# A nanobody at the surface of a Tdi1 domain protein

One isoleucine on the target met the starting nanobody in two ways, through packing and through backbone hydrogen bonding. It belonged to a T6SS immunity protein Tdi1 C-terminal domain-containing protein from Planctomycetia.

The target sequence was: MEITLNDLTINPEGIDIDELLNDWAWAMPEPMRPVLLTALGDLFAQGESGAVYFIDVIEGDIRPVAEDGSTFEELLSDTEFVTDHLFPARVVELRDAGIELEANQVYSHQQPLVLGGSDELENYETSEVSVYISILGQIHEQVKDLPEGTVISDVEIEDIE

The starting nanobody was: QLQLVESGGGLVQPGGSLRLSCEASGFTFSSSANYWYRQAPGKQRELVALIHKYGPVDLADSVKGRFTISRDNAKNTVYLQMNSLRPEDTAIYYCVTRLNSGKGGPDYWGKGTPVTVSS

The two are predicted to dock like this:
Amino acid sequence: MEITLNDLTINPEGIDIDELLNDWAWAMPEPMRPVLLTALGDLFAQGESGAVYFIDVIEGDIRPVAEDGSTFEELLSDTEFVTDHLFPARVVELRDAGIELEANQVYSHQQPLVLGGSDELENYETSEVSVYISILGQIHEQVKDLPEGTVISDVEIEDIE
Amino acid sequence: QLQLVESGGGLVQPGGSLRLSCEASGFTFSSSANYWYRQAPGKQRELVALIHKYGPVDLADSVKGRFTISRDNAKNTVYLQMNSLRPEDTAIYYCVTRLNSGKGGPDYWGKGTPVTVSS
Repeated sequence: MEITLNDLTINPEGIDIDELLNDWAWAMPEPMRPVLLTALGDLFAQGESGAVYFIDVIEGDIRPVAEDGSTFEELLSDTEFVTDHLFPARVVELRDAGIELEANQVYSHQQPLVLGGSDELENYETSEVSVYISILGQIHEQVKDLPEGTVISDVEIEDIE
Repeated sequence: QLQLVESGGGLVQPGGSLRLSCEASGFTFSSSANYWYRQAPGKQRELVALIHKYGPVDLADSVKGRFTISRDNAKNTVYLQMNSLRPEDTAIYYCVTRLNSGKGGPDYWGKGTPVTVSS
């Protein structure tokens, strides 16, 4: 893999970090602030407790990964941790397919997986990270309250930009 | 050790029904999306049904209205109820879980359970 950590993350310059997770409050075990944004639109955030969480926006999942920031920084040097959370093989695959990120963009699905989209390369595009994270937070919040077994294609999901 | 075991396949007449089961060990279905794929002889694998982490489902157009996917979290089991079976439903049916779906994460496939729809 000839890809660096910088290729797997995005620069937060120009992004309103304090507002980024507003549409994910429903999922949070505690208030938290983003500390690293990934090229695939996921992020790590540090809670008031000091714990660092991984926010998987595609699956709508938030889980702790480190007890504090220094432990988290050590994990960024661990190849297995990077593979399991930053997905370098998928990022390389997307770049090889000619999909390039511009400033403040992430790789995104044209149709979200939670709404029936596939994870094939033809269902990928790029999106502005703040819009992407907000929309997925709103979609997952709506989906989580649907009765088990509800057929997604039968339900209209409201998006807010 | 992650493991998926399918059961419930067999020979059935057109118009009949079967219920496939997929029992997981080493992880919990309620923490992941789960899929049923099928592969007919000489054909490529195709997605049949999925159940999202939060419980909503999706079905391939070819089986919509005839098949239902569900799960039982207490038994860590996902089901595919197949009604009004047709000869074109003949295939090996696979239970699949993808941890970190949509990001190139590893697939976990069961061994498959054969279904034959024939008079």

However plausible, the structures and binding effects here were all computed, and none was measured. Residues are numbered sequentially along each chain, not by an antibody scheme.

That isoleucine, Ile152, lay against the binder's CDR2 loop, while CDR3 reached the target's Asp42, Asp56 and Phe87. Each round compared one binder mutation with the reference, the best design up to that point.

## The CDR2 contact surface

We began with threonine in place of Pro56, and predicted binding was stronger. Proline had rested against the target's Val143, Leu146 and Ile152, and threonine kept all but Val143. Nearby, the binder's Tyr54 traded packing against target Gly60 for Val114 and gained a hydrogen bond to target His140. Removing the rigid ring may have let the loop settle better. This became the reference.

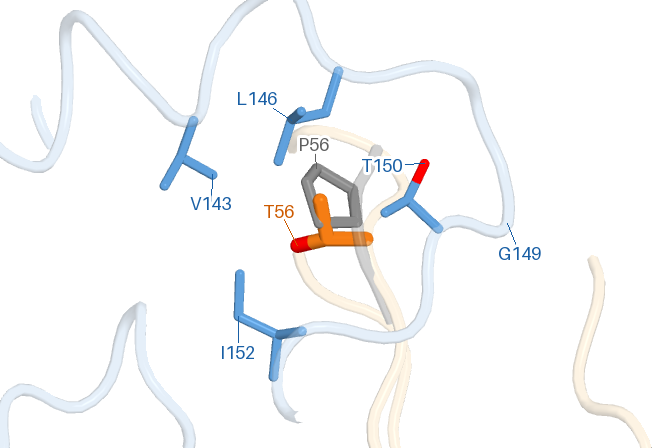
Threonine (orange) in place of Pro56 (gray), with target residues including Val143, Leu146 and Ile152 in blue. Each close-up shows one of several predicted models, with close polar atoms joined by dashes; the description keeps to bonds found in a majority of the models.

With tyrosine in place of His52, predicted binding was about the same. Histidine had touched the target's Val114 and hydrogen-bonded to its Leu113 backbone, whereas the larger ring leaned on Ile152. The exchange seemed roughly even, and histidine stayed.

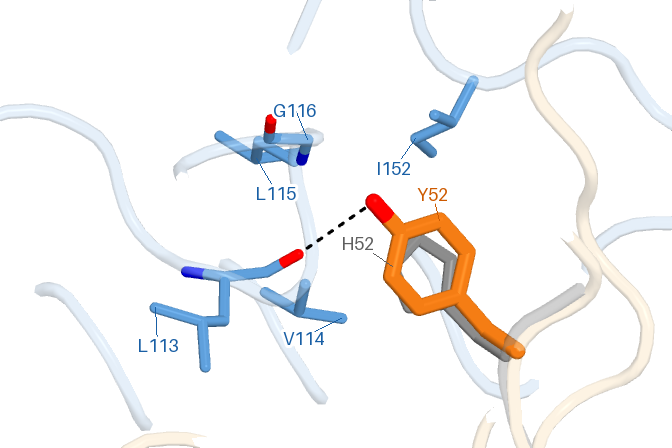
Tyrosine in place of His52, with the target's Leu113, Val114 and Ile152.

Arginine in place of Gly55 was predicted to weaken binding. It kept the backbone hydrogen bond to target Gly149 and formed a salt bridge with target Glu148. But the binder's framework residue Arg71 lost its own bridge to that glutamate, and Tyr54 lost contact with target His140. The new charge pair apparently just displaced an existing one, at a cost to the loop. Glycine remained.

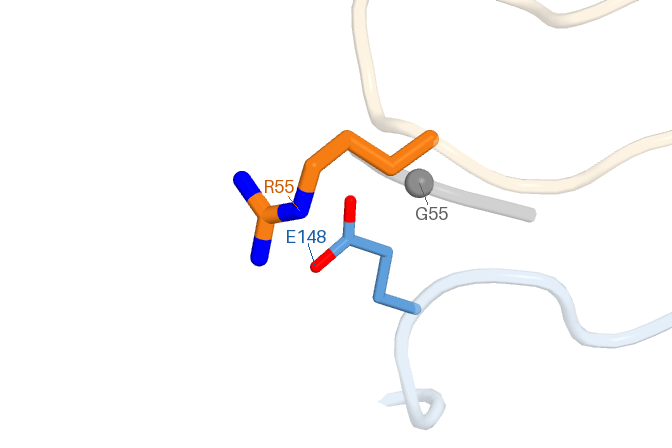
Arginine in place of Gly55, with the target's Glu148.

Methionine in place of Val57 gave what was expected to be a weaker binder, and was set aside. Both residues lay against the target's Gly149 and Val151 and paired with its backbone at Thr150 and Ile152, so the contacts did not explain the difference.

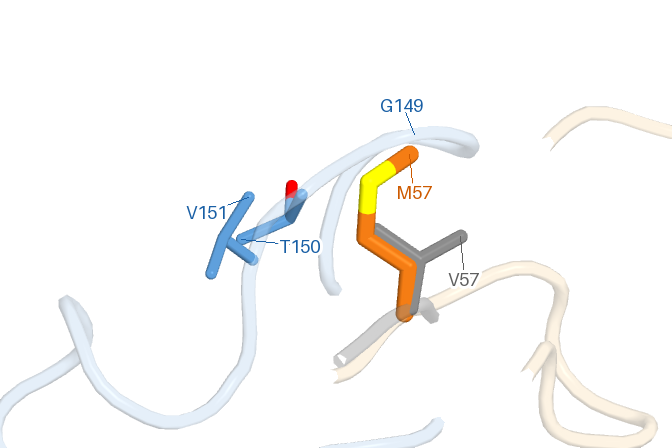
Methionine in place of Val57, with the target's Gly149, Thr150 and Val151.

The next round put asparagine in place of Asp58 and left predicted binding essentially unchanged. Acid and amide both touched target Ile152, suggesting that the charge mattered little here. The reference stood.

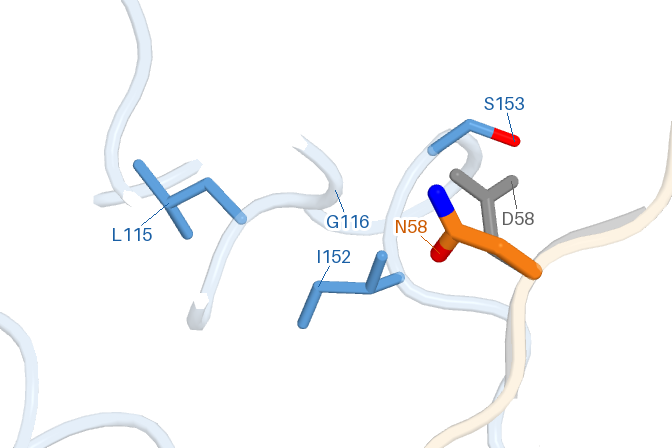
Asparagine in place of Asp58, with the target's Ile152 and Ser153.

## Contacts across CDR3 and CDR2

In CDR3, threonine in place of Ser101 was about as likely to bind, by the model. Serine's hydrogen bond to target Glu59 gave way to packing against Leu113. The binder's Lys103 and Gly104 lost backbone hydrogen bonds to target Asp119, while its Arg71 gained packing against target Glu148. Gains and losses may have cancelled, and serine was retained.

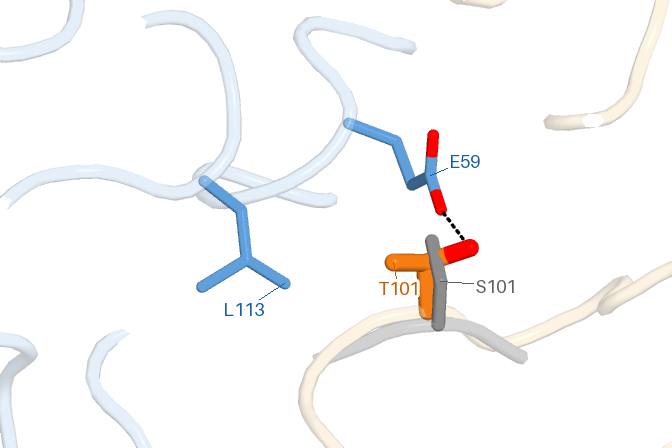
Threonine in place of Ser101, with the target's Glu59 and Leu113.

Back in CDR2, asparagine in place of Val57 made predicted binding weaker. The backbone pairing and the contact with target Val151 survived, and a hydrogen bond replaced the packing against target Gly149. The binder's Asp58 gained a bond to target Ser153, but losses elsewhere included the Arg71 salt bridge. Taken with methionine, this suggested a preference for a compact, beta-branched side chain, which suits an extended backbone. Valine stayed.

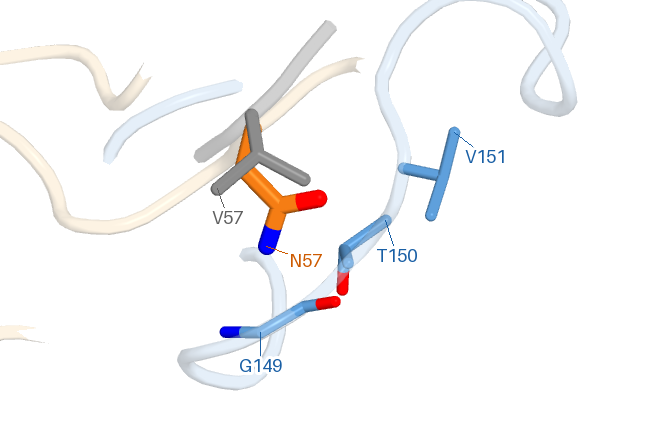
Asparagine in place of Val57, with the target's Gly149, Thr150 and Val151.

Leucine in place of Thr56 was predicted to strengthen binding. It held on to the target's Leu146 and Ile152 and also reached Thr150. A larger nonpolar side chain probably filled this greasy patch better, enough to outweigh losses that included hydrogen bonds from the binder's Tyr54 and Lys64 to the target's Gly60 and Ser153, respectively. Leu56 was carried forward.

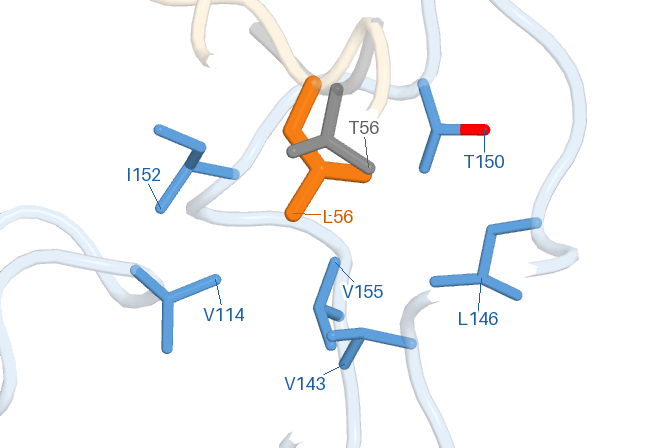
Leucine in place of Thr56, with the target's Val143, Leu146, Thr150 and Ile152.

With threonine in place of Gly104 in CDR3, the design was less likely to bind, by the model. Glycine's backbone had hydrogen-bonded to target Asp119, while threonine only grazed that residue and Arg90. New packing between the binder's Lys53 and target Glu59 apparently did not compensate, so glycine was kept.

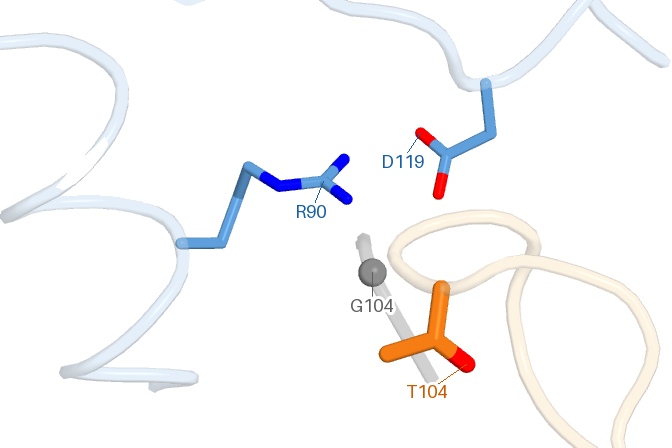
Threonine in place of Gly104, with the target's Arg90 and Asp119.

## CDR2 and the target's Val143 to Ile152 stretch

Glycine in place of Leu56 was expected to make a weaker binder. Leucine's packing shrank to a faint brush with the target's Thr150 and Ile152. The binder's Tyr54 found other contacts but left target His140, and its Lys53 lost a hydrogen bond to the target's Glu59 backbone. This fitted the idea that the patch needed filling, and leucine remained.

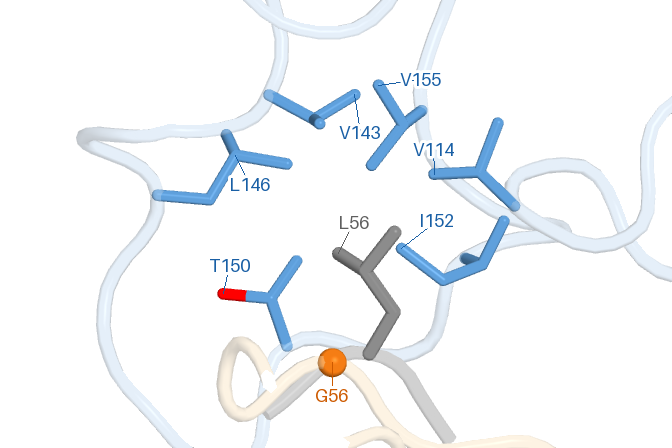
Glycine in place of Leu56, with the target's Val143, Leu146, Thr150 and Ile152.

Predicted binding was weaker with glutamine in place of Gly55. The backbone bond to target Gly149 persisted and the amide hydrogen-bonded to target Glu148, but the binder's Arg71 again lost its salt bridge. Even a neutral side chain seemed to compete for that glutamate, and the mutation was dropped.

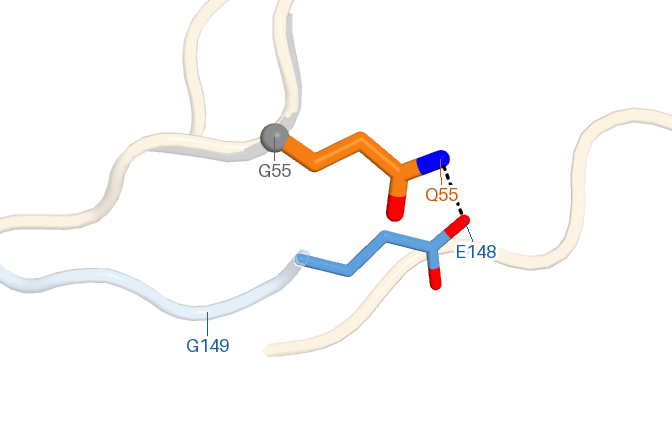
Glutamine in place of Gly55, with the target's Glu148 and Gly149.

Proline in place of Gly55 was predicted to weaken binding greatly. Its ring pressed against the target's Lys144 and Glu148, but the binder's Tyr54 lost its hydrogen bond to target His140 and its packing against Val143. Lys53 also lost its bond to target Glu59. Since every replacement tried here fared worse, the loop probably depended on glycine's small size and backbone freedom, which proline restricts most. The reference was unchanged.

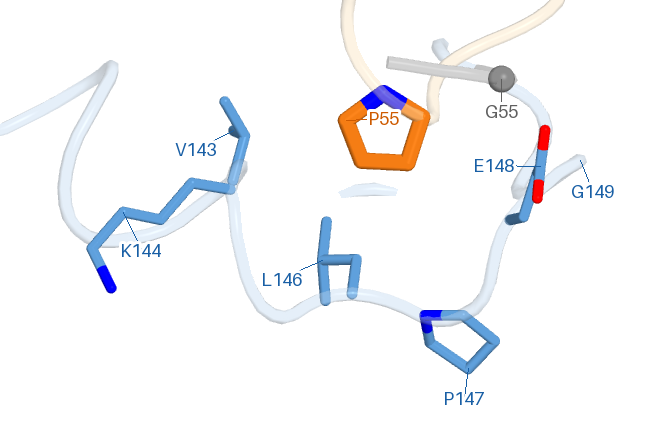
Proline in place of Gly55, with the target's Val143, Lys144, Glu148 and Gly149.

## The flanks of the two loops

Isoleucine in place of Leu50, at the start of CDR2, made no real difference to predicted binding. Leucine had only skimmed target Ile152, and isoleucine made no lasting contact, so little seemed to be at stake. Leucine stayed.

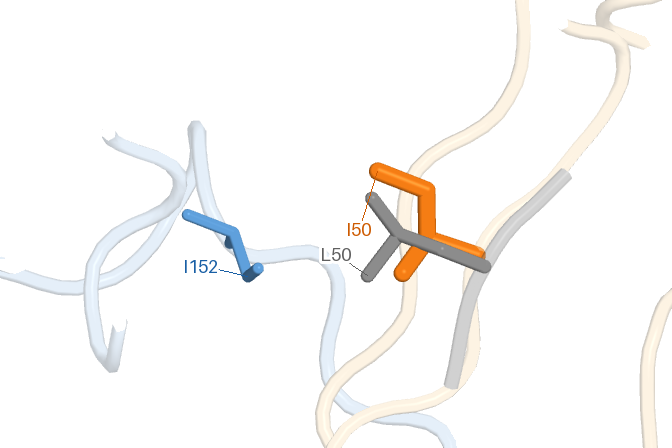
Isoleucine in place of Leu50, with the target's Ile152.

Leucine in place of Gly104 left the nanobody less likely to bind, by the model. It lay against target Arg90, but the backbone bond to Asp119 disappeared, as did the one from the binder's Gly102 to target Tyr124. As with threonine, added bulk probably kept the CDR3 backbone from its partners. Glycine was retained.

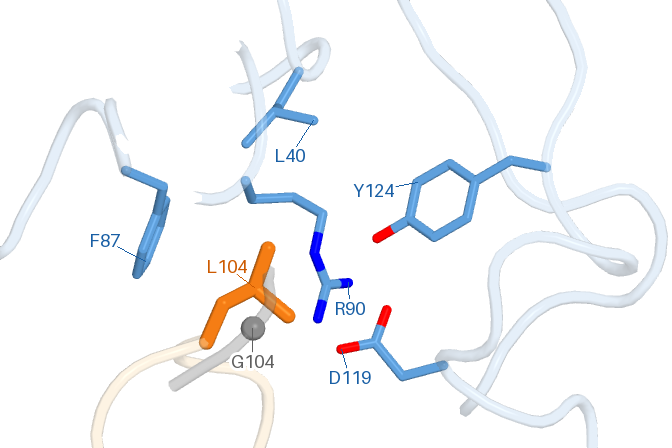
Leucine in place of Gly104, with the target's Arg90, Asp119 and Tyr124.

Asparagine in place of His52 in CDR2 was expected to give a stronger binder. Where histidine had simply rested against target Val114, the amide hydrogen-bonded to that residue's backbone, and the binder's Leu56 now reached target Val143. A small polar group may have fitted here better than either aromatic ring. This became the reference.

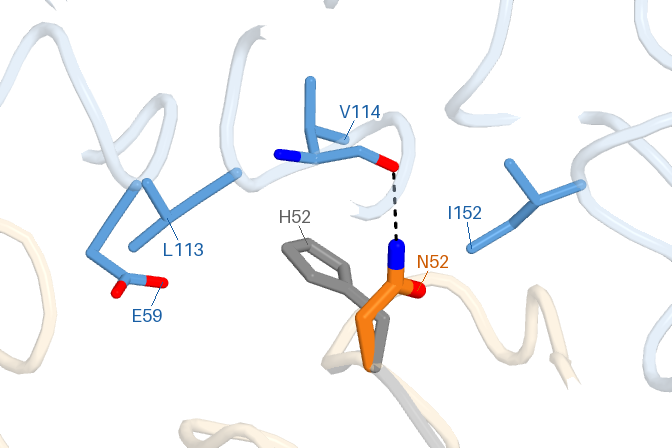
Asparagine in place of His52, with the target's Glu59, Leu113, Val114 and Ile152.

## The whole interface

The best design overall carried asparagine in place of His52 and leucine in place of Pro56. Its predicted binding was far stronger than that of the starting nanobody, and its interface was modelled with confidence.

Its sequence was: QLQLVESGGGLVQPGGSLRLSCEASGFTFSSSANYWYRQAPGKQRELVALINKYGLVDLADSVKGRFTISRDNAKNTVYLQMNSLRPEDTAIYYCVTRLNSGKGGPDYWGKGTPVTVSS

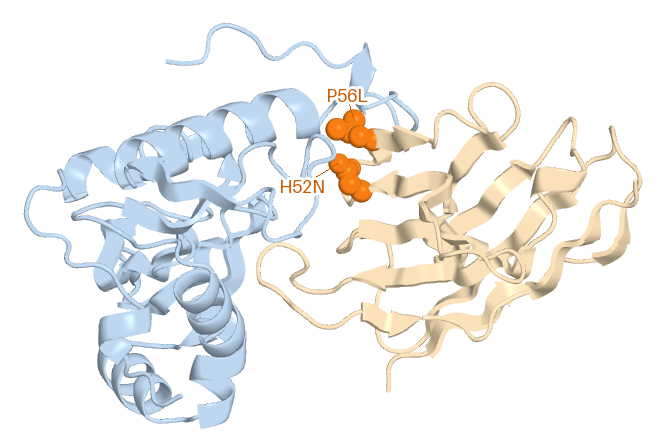
The final complex, with the target in pale blue, the binder in pale orange and the changed side chains, Asn52 and Leu56, as orange spheres.

So what did this target want from a binder? In CDR2, the predictions favored a small hydrogen-bonding side chain at 52, glycine at 55, a sizeable aliphatic residue at 56 and valine at 57, with the backbone paired to the target's Gly149, Thr150 and Ile152. In CDR3, they favored glycine at 104, its backbone bonded to target Asp119.

Other binder residues carried contacts but were never varied. The aromatic Tyr54 sat against target His140, Arg71 paired with target Glu148, and Lys103 bridged the target's Asp42 and Asp56 while lying against its Leu40, Ile58 and Phe87.

Conservative mutations at binder positions 50, 58 and 101 changed little. The predictions argued against emptying position 56, putting a long or polar residue at 57, or adding a side chain at 55 or 104, above all proline at 55.